# Designing a minibinder for the Metschnikowia homeodomain transcription factor HD2

Target, HD2: MTKPGRSVATDPGLYTYRDLLLATQLLHTLGLITPEQVKSSDRLDELAEEWFTHKSTLLSRRQNQFPLEIAPTGQQLLKLYENMLEDYVPCATTTDLANRFYFLRVGELESRIAEYKTEFHTLLESTD

Starting binder: KKKKKKSIEEIIEIFRRVFNPSIVSDVYEYLLLQDVNLGDLTDEEEEELFLQALPFIFSMFLDFLKDDGFDSDSDEVIELFEEVLLEFFEELR

This is the structural model for those sequences.
């Protein structure tokens, strides 16, 4: 379900932290650090295509964890970025967002790996 | 709490029950995030890091077996774990 006033493509809540991390890392690699730099760039269509076809995103799509069937437009990517800034206060830059998504994703993975370890140990201890 | 030694077959069934393609993907991604930027990864670096995920997962479960007093170093246990890991590796390719 998207937030009011957002499409599926532009709502950060519909993406995994891994996918949002990659999008912000790609923006960072192009040197698009401030919101004004991102908004004024003429390379967002190209970057949206790179994001959608990236091996990391393809993994999300195979796992049914990516909300789009076609690449977003550069304008959709811009709106998604602006919505990330709105949703992840006090992040103010691409760097801030990437750092936030990095730690959120690492925390998710650590928790899931710990769950796998705990379940295995529990079953090894079982007498039945 | 009573420790009871399980047969190798029972251990493998527990492993198959807990271990699934999602754990391989999660471990691979975790390793990737420790050392590389997702956007900077070359195809060669990705393949090499992915191949490291399998021995990491294997080592993780062997450590639990060892801590619980099972003989985790037997050739039979190693061979069976490798078979299960290869099945999941093929599914992830």
């Amino acid at each position: 379900m998207t937030k009011p006033g957002r499409s599926v493509a532009t709502d950060p809540g519909l993406y995994t932290y891994r996918d949002l991390l990659l999008a912000t890392q790609l923006l960072h690699t192009l040197g698009l650090i401030t919101p004004e730099q991102v908004k004024s760039s003429d390379r967002l269509d190209e970057l949206a295509e790179e994001w959608f076809t990236h091996k990391s995103t393809l993994l999300s799509r195979r796992q049914n964890q990516f909300p789009l069937e076609i690449a977003p437009t550069g304008q959709q990517l811009l709106k998604l970025y602006e919505n990330m800034l709105e949703d992840y206060v006090p992040c103010a830059t691409t760097t801030d967002l990437a750092n936030r998504f990095y730690f959120l994703r690492v925390g998710e993975l650590e928790s899931r790996i710990a769950e796998y370890k705990t379940e295995f140990h529990t079953l090894l201890e079982s007498t039945d | 709490k009573k420790k009871k030694k399980k047969s190798i077959e029972e251990i493998i069934e527990i492993f198959r029950r807990v271990f699934n393609p999602s754990i391989v993907s999660d471990v691979y991604e975790y390793l990737l995030l420790q050392d590389v930027n997702l956007g900077d990864l070359t195809d060669e670096e990705e393949e090499e890091l992915f191949l490291q995920a399998l021995p990491f997962i294997f080592s993780m479960f062997l450590d639990f077996l060892k801590d619980d007093g099972f003989d985790s170093d037997s050739d039979e246990v190693i061979e069976l774990f490798e078979e299960v890991l290869l099945e999941f590796f093929e599914e992830l390719r």

The structures described here are predictions, and every outcome is computed from them rather than measured.

## Mutant 1: V18Y/V27I/N37Q

The starting binder is the first template. Its Val18, in helix 1, lies against the target's Tyr116, Glu119 and Phe120. Its Val27, in helix 2, meets target Ile113, and the loop residue Asn37 meets target Gln25.

The mutant is predicted to be neutral, so the template stays. Tyr18 adds a hydrogen bond to Glu119 and reaches target Leu123, Ile27 keeps its partner, and Gln37 only grazes Gln25. Binder Leu65, meanwhile, loses target Leu124, so gains and losses may cancel.

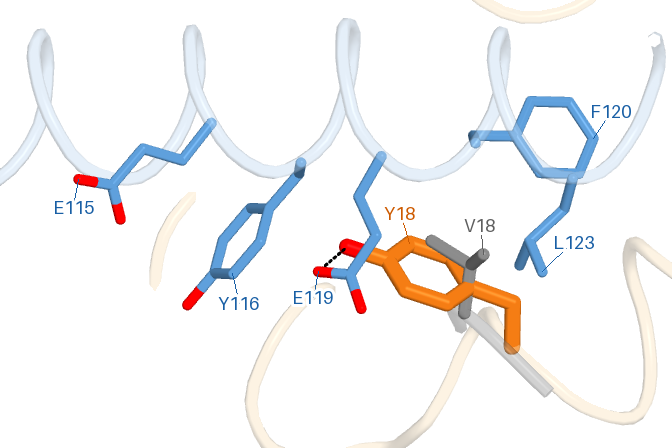
V18Y beside target Tyr116, Glu119, Phe120 and Leu123, with the old side chain gray, the new one orange and the target's residues blue. These views use one predicted model apiece and draw its polar contacts as dashes; the description keeps to bonds found in a majority of the models.

## Mutant 2: I23L/G39V/F64A

Binder Ile23, in helix 2, rests on the target's Tyr116. The loop residue Gly39 skims target Leu22, Gln25, Leu26 and His54, while Phe64, in helix 3, covers target Lys117, Phe120 and His121.

This mutant outperforms the template in silico by a wide margin and replaces it. Leu23 stays on Tyr116 and gains a backbone hydrogen bond to it, Val39 settles against Gln25 and Leu26, and Ala64 keeps the partners of the much larger phenylalanine. Valine plausibly fills a space that glycine leaves empty, but the credit belongs to the swaps as a set.

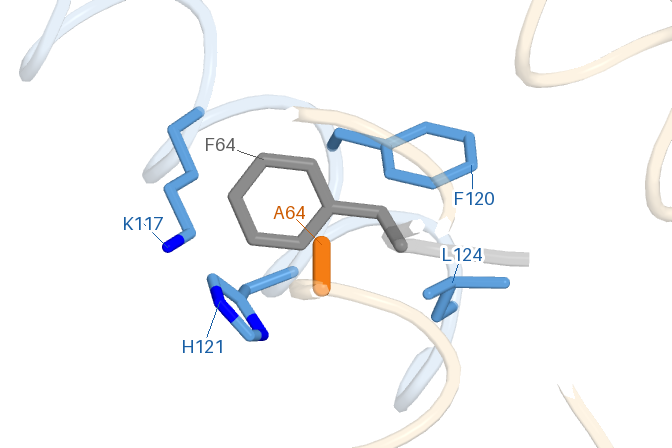
F64A beside target Lys117, Phe120, His121 and Leu124.

## Mutant 3: V18Y/Y30F

Binder Val18 again faces the target's Tyr116, Glu119 and Phe120. Binder Tyr30, in helix 2, lies across target Val106, Leu109, Glu110 and Ile113, and hydrogen-bonds to Glu110.

The pair is predicted to be deleterious and is dropped. Tyr18 reaches target Leu123 and bonds to the Tyr116 backbone, but Phe30, lacking a hydroxyl, loses the Glu110 bond and also the Val106 contact. Because V18Y was tolerated in mutant 1, albeit in a different background, Y30F is the likelier cause.

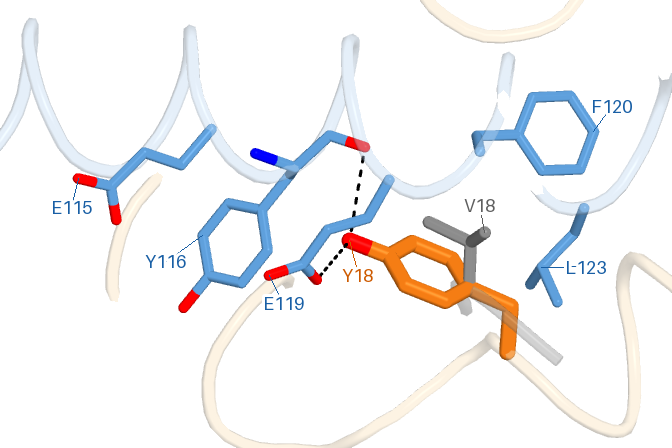
V18Y beside target Tyr116, Glu119, Phe120 and Leu123.

## Mutant 4: K6L/L23F/N37S

Lys6, in the binder's N-terminal loop, touches the target's Leu124 and hydrogen-bonds to the backbone of target Ser126. Binder Leu23 has its contact and backbone bond with target Tyr116, and Asn37 now only brushes target Gln25.

The mutant underperforms in silico, leaving the template unchanged. Leu6, whose side chain cannot form hydrogen bonds, trades its old partners for target Thr127. Phe23 reaches target Ile113 but loses the backbone bond, and Ser37 remains marginal. Either lost bond could contribute.

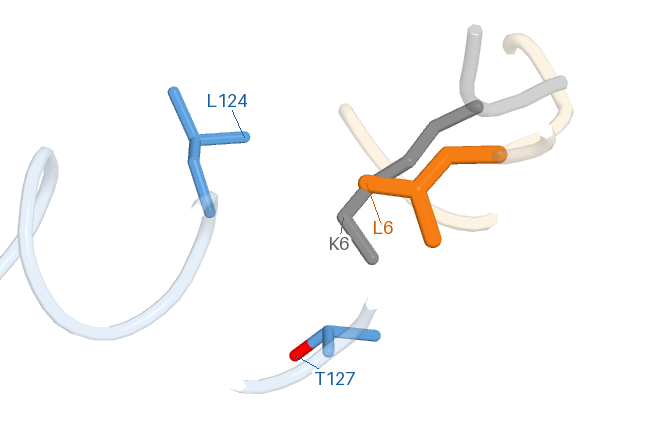
K6L near target Leu124 and Thr127, with the old binder laid onto the new pose.

## Mutant 5: L33V/L38N/L65F

Leu33, in the binder's helix 2, contacts the target's Arg105 and Val106 and makes a backbone hydrogen bond to Tyr102. The loop residue Leu38 nestles against target Leu21 and Leu22, with backbone bonds to Gln25 and His54. Leu65, in helix 3, meets target Phe120 and Leu124.

Together the swaps are predicted to be strongly deleterious, and they are discarded. The binder can no longer be placed reliably, so its new contacts are unknown. Shortening one leucine, making another polar and enlarging the third may disturb several hydrophobic anchors at once.

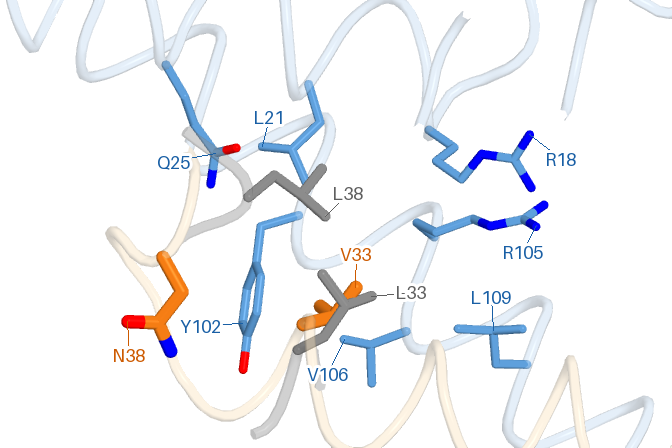
L33V and L38N with target Arg18, Leu21, Gln25, Tyr102, Arg105 and Val106.

## Mutant 6: L23F/D67Y

Binder Leu23 sits on the target's Tyr116, and Asp67, in helix 3, touches target His121.

The template is kept, as this mutant underperforms it in silico. Tyr67 shifts to target Leu124 and Glu125. Phe23 again gains target Ile113 and forfeits the backbone bond to Tyr116, and binder Asp26 also loses its packing against that tyrosine. L23F is shared with mutant 4, which suggests that a ring fits poorly here, although it is not tested alone.

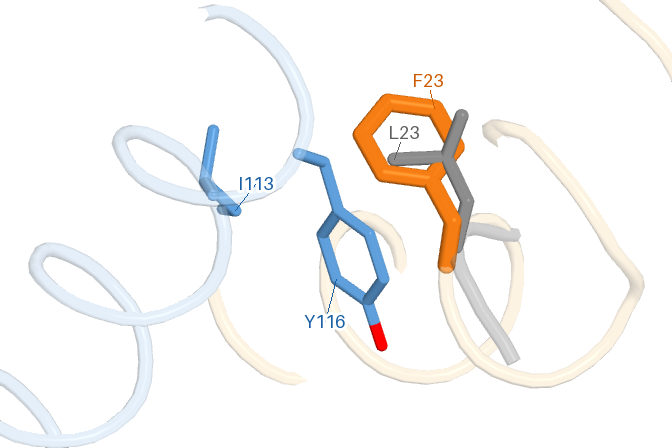
L23F beside target Ile113 and Tyr116.

## Mutant 7: F70Y/R93Q

Phe70, in the loop after the binder's helix 3, touches the target's Leu124. The binder's C-terminal Arg93 has no lasting contact with the target.

The swaps are predicted to be beneficial, and the mutant becomes the template. Tyr70 keeps Leu124, Gln93 stays off the interface, and binder Leu38 loses its backbone bond to target Gln25. These contacts do not explain the gain.

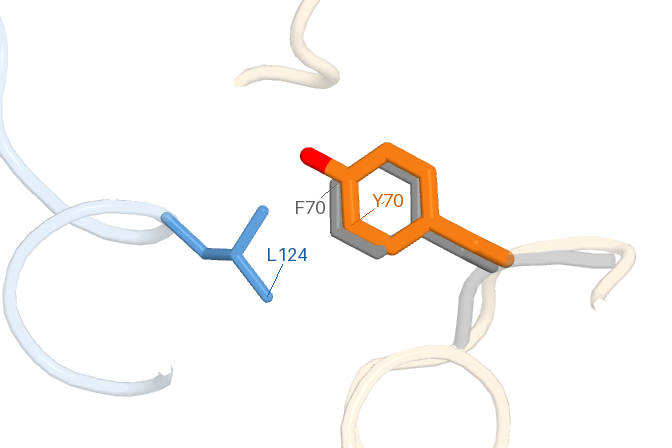
F70Y beside target Leu124.

## Mutant 8: L38E/F61L/F81R

Binder Leu38 lies against the target's Leu21 and Leu22 and makes a backbone bond to His54. Phe61, in helix 3, contacts target Phe120, which Phe81, in helix 4, only grazes.

This mutant underperforms severely in silico and is set aside. Leu61 still meets Phe120, but neither Glu38 nor Arg81 holds a stable contact, and binder Val39 loses target Leu26. A carboxylate is probably a poor match for the target's leucines, and a polar residue at position 38 also featured in mutant 5. Arg81 may additionally unsettle the binder's own packing.

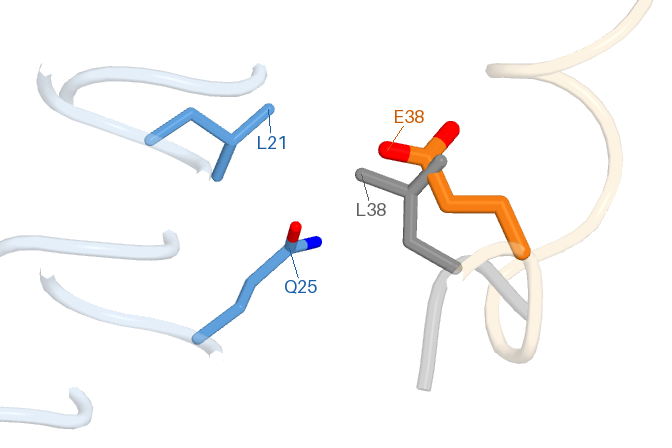
L38E near target Leu21 and Gln25, with the old binder laid onto the new pose.

## Mutant 9: E10Q/L51Q

Neither Glu10, in the binder's helix 1, nor Leu51, in helix 3, consistently touches the target.

The prediction is neutral, and the template stands. Both glutamines also stay clear of the target, which probably explains why they matter so little.

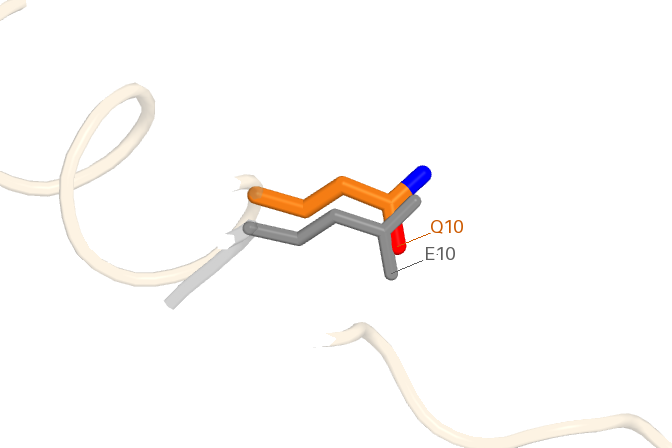
E10Q, with no target residue close enough to be drawn.

## Mutant 10: R17Q/N37S/S59G

Binder Arg17, in helix 1, leans on the target's Leu123. Asn37 brushes target Gln25, and Ser59, in helix 3, has no regular partner on the target.

In silico the mutant is level with the template and is not adopted. Gln17 preserves the Leu123 contact, so the positive charge seems dispensable. Ser37 hydrogen-bonds to Gln25 without evident net benefit, and Gly59 remains off the interface.

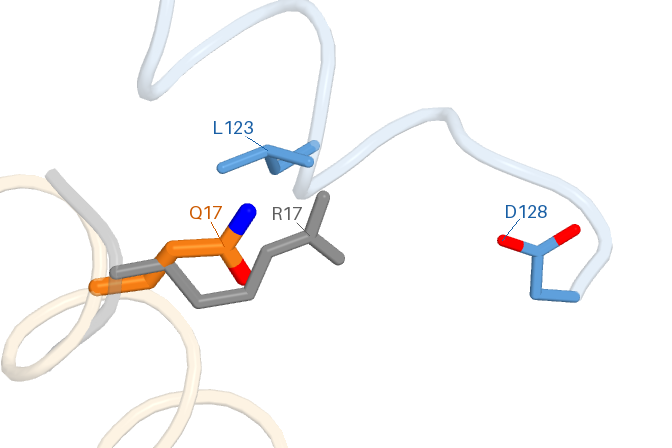
R17Q with target Leu123 and Asp128.

## Mutant 11: S22T/D67G

Ser22, in the binder's helix 2, lightly touches the target's Tyr116. Binder Asp67 now makes only glancing contact with target Lys117 and His121.

These swaps are predicted to be neutral and are not carried forward. Thr22 is as marginal as the serine, and Gly67 loses touch with the target. Both positions appear peripheral enough to tolerate small residues.

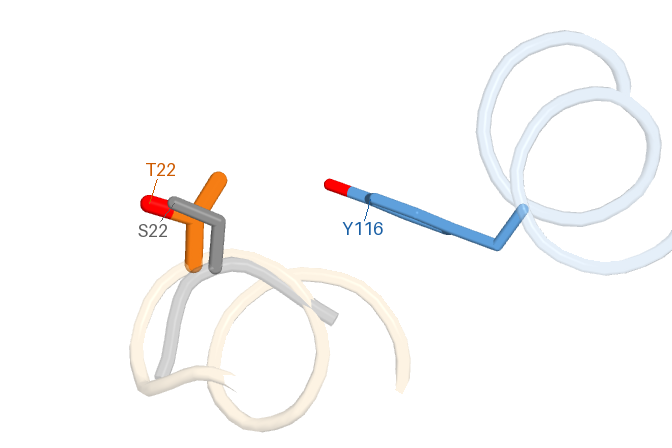
S22T beside target Tyr116.

## Mutant 12: V18I/D63E

Binder Val18 contacts the target's Tyr116, Glu119 and Phe120, while Asp63, in helix 3, skims target Lys117.

Performance in silico is essentially unchanged, so the template remains. Ile18 extends to target Leu123, and Glu63 still only skims Lys117. As with tyrosine, extra reach from position 18 brings no apparent advantage.

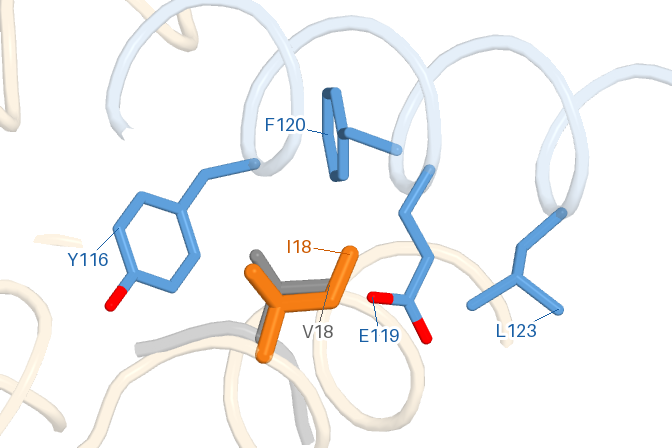
V18I beside target Tyr116, Glu119, Phe120 and Leu123.

## Mutant 13: V39L/A64H

In the current template, binder Val39 fits against the target's Gln25, Leu26 and Thr29 and makes a backbone bond to His54. Binder Ala64 faces target Lys117, Phe120 and His121.

The combination is predicted to be deleterious and is rejected. Leu39 keeps the side-chain contacts but loses the His54 bond. His64 hydrogen-bonds to His121 while giving up Lys117. The longer leucine may displace the loop backbone, though the histidine could also be responsible.

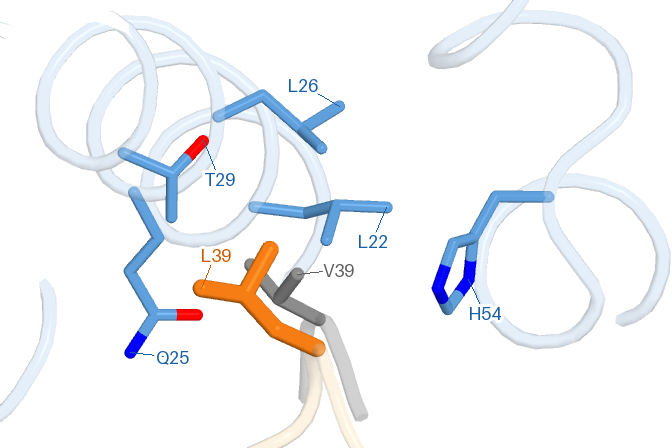
V39L among target Leu22, Gln25, Leu26, Thr29 and His54.

## Mutant 14: K6H/V39L

Binder Lys6 touches the target's Leu124 and bonds to the Ser126 backbone. Binder Val39 contacts target Gln25, Leu26 and Thr29, with its backbone bonded to His54.

The mutant underperforms in silico, and the template is retained. His6 keeps Leu124 and hydrogen-bonds to the backbone of target Leu123, Leu124 and Ser126. Leu39 again loses the His54 bond, and this time Thr29 too. The repeated loss suggests that compact, branched valine suits this loop better than leucine.

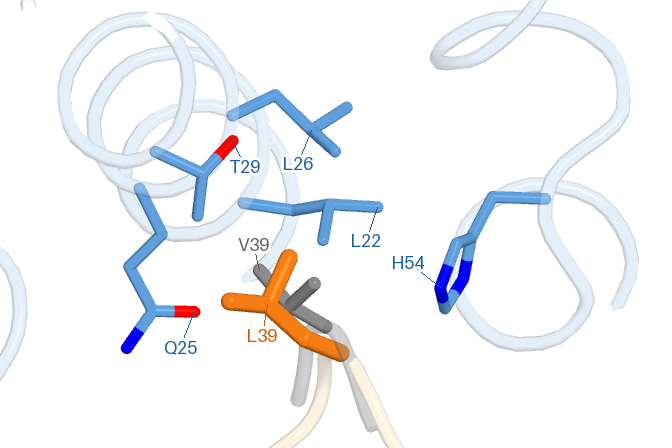
V39L among target Leu22, Gln25, Leu26, Thr29 and His54.

## Mutant 15: I14T/D43E

Ile14, in the binder's helix 1, meets the target's Phe120, Leu123 and Leu124. Asp43, in helix 3, forms a salt bridge with target Lys55.

The result is a predicted tie, and neither swap is kept. Thr14 retains the isoleucine's partners, perhaps because it shares its branched shape, while Glu43 only brushes Lys55. Binder Val39 loses its bond to target His54 as Leu38 regains one to target Gln25. Neither the salt bridge nor that His54 bond therefore seems essential by itself.

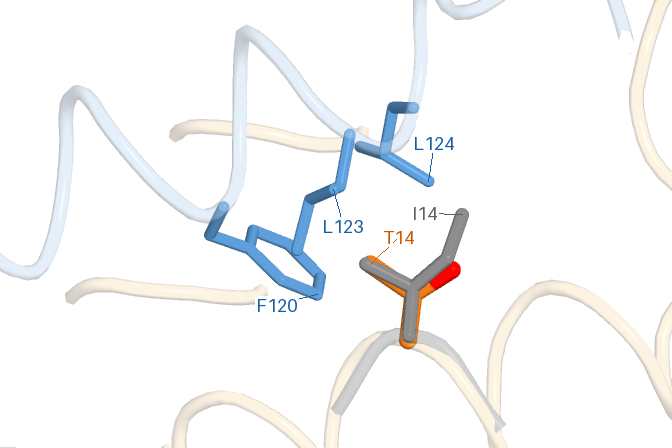
I14T beside target Phe120, Leu123 and Leu124.

## Mutant 16: E46D/L65K

Binder Glu46, in helix 3, makes only slight contact with the target's Lys55 in this template. Binder Leu65 rests against target Phe120 and Leu124.

A strongly deleterious effect is predicted, so the template stays. Asp46 forms a salt bridge with Lys55, but Lys65 has no stable target contact, and nearby Asp68 loses its hydrogen bond to target His121. Putting a charge at this hydrophobic patch probably costs much more than the salt bridge returns.

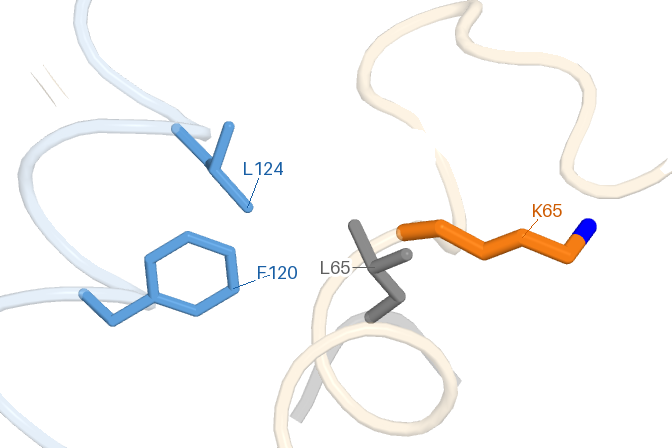
L65K near target Phe120 and Leu124.

## Mutant 17: D35N/A64L

Asp35, in the binder's helix 2, has no persistent target contact. Binder Ala64 faces the target's Lys117, Phe120 and His121.

This mutant outperforms the template in silico and takes its place. Asn35 remains off the interface, Leu64 contacts Lys117 and Phe120 but not His121, and binder Lys3 gains target Glu125. Leucine may cover the nonpolar surface better than alanine while fitting more easily than the rings of phenylalanine or histidine. Removing the charge at position 35 could also contribute.

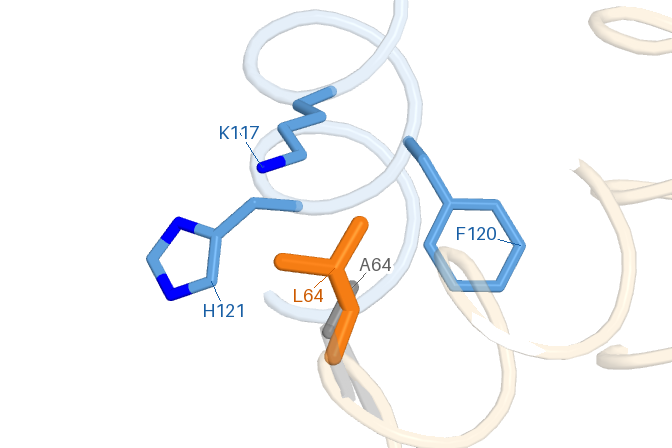
A64L beside target Lys117, Phe120 and His121.

## The resulting design

Mutant 17 is the best design overall. It carries I23L/D35N/G39V/F64L/F70Y/R93Q relative to the starting binder, which it greatly outperforms in silico, and its interface is predicted with confidence.

Final binder: KKKKKKSIEEIIEIFRRVFNPSLVSDVYEYLLLQNVNLVDLTDEEEEELFLQALPFIFSMFLDLLKDDGYDSDSDEVIELFEEVLLEFFEELQ

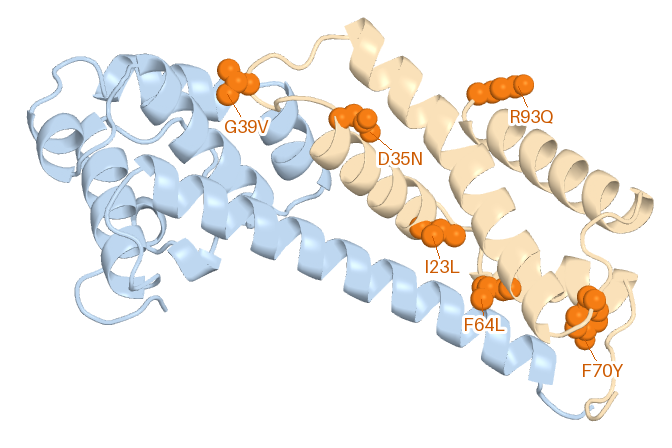
The whole final complex, with the target pale blue, the binder pale orange and the side chains that differ from the start as orange spheres.

## What HD2 asks of a binder

The predictions favor nonpolar cover for the target's Phe120, Leu123 and Leu124, supplied by binder Ile14, Val18, Phe61, Leu64, Leu65 and Tyr70. Further along that target helix, they favor leucine at position 23 against Tyr116, and tyrosine at 30, which combines packing with a hydrogen bond to Glu110. Binder Leu33 adjoins target Arg105 and Val106, while the loop residues Leu38 and Val39 cover target Leu21, Leu22 and Leu26 and bond to His54 through the backbone.

Polar contacts border these patches. Binder Asp26 and Glu29 pair with target Arg112, Arg18 and Arg105, although neither is varied here. Binder Asp43 and Glu46 pair with target Lys55, and Lys6 hydrogen-bonds to target Ser126.

The models argue most strongly against polar or charged residues at binder position 38 and a charge at 65. They also disfavor phenylalanine at 23 or 30 and leucine at 39, whereas modest swaps at 10, 17, 18, 22, 37 and 63 appear tolerated. Because every mutant combines swaps, these preferences remain inferences about predicted binding.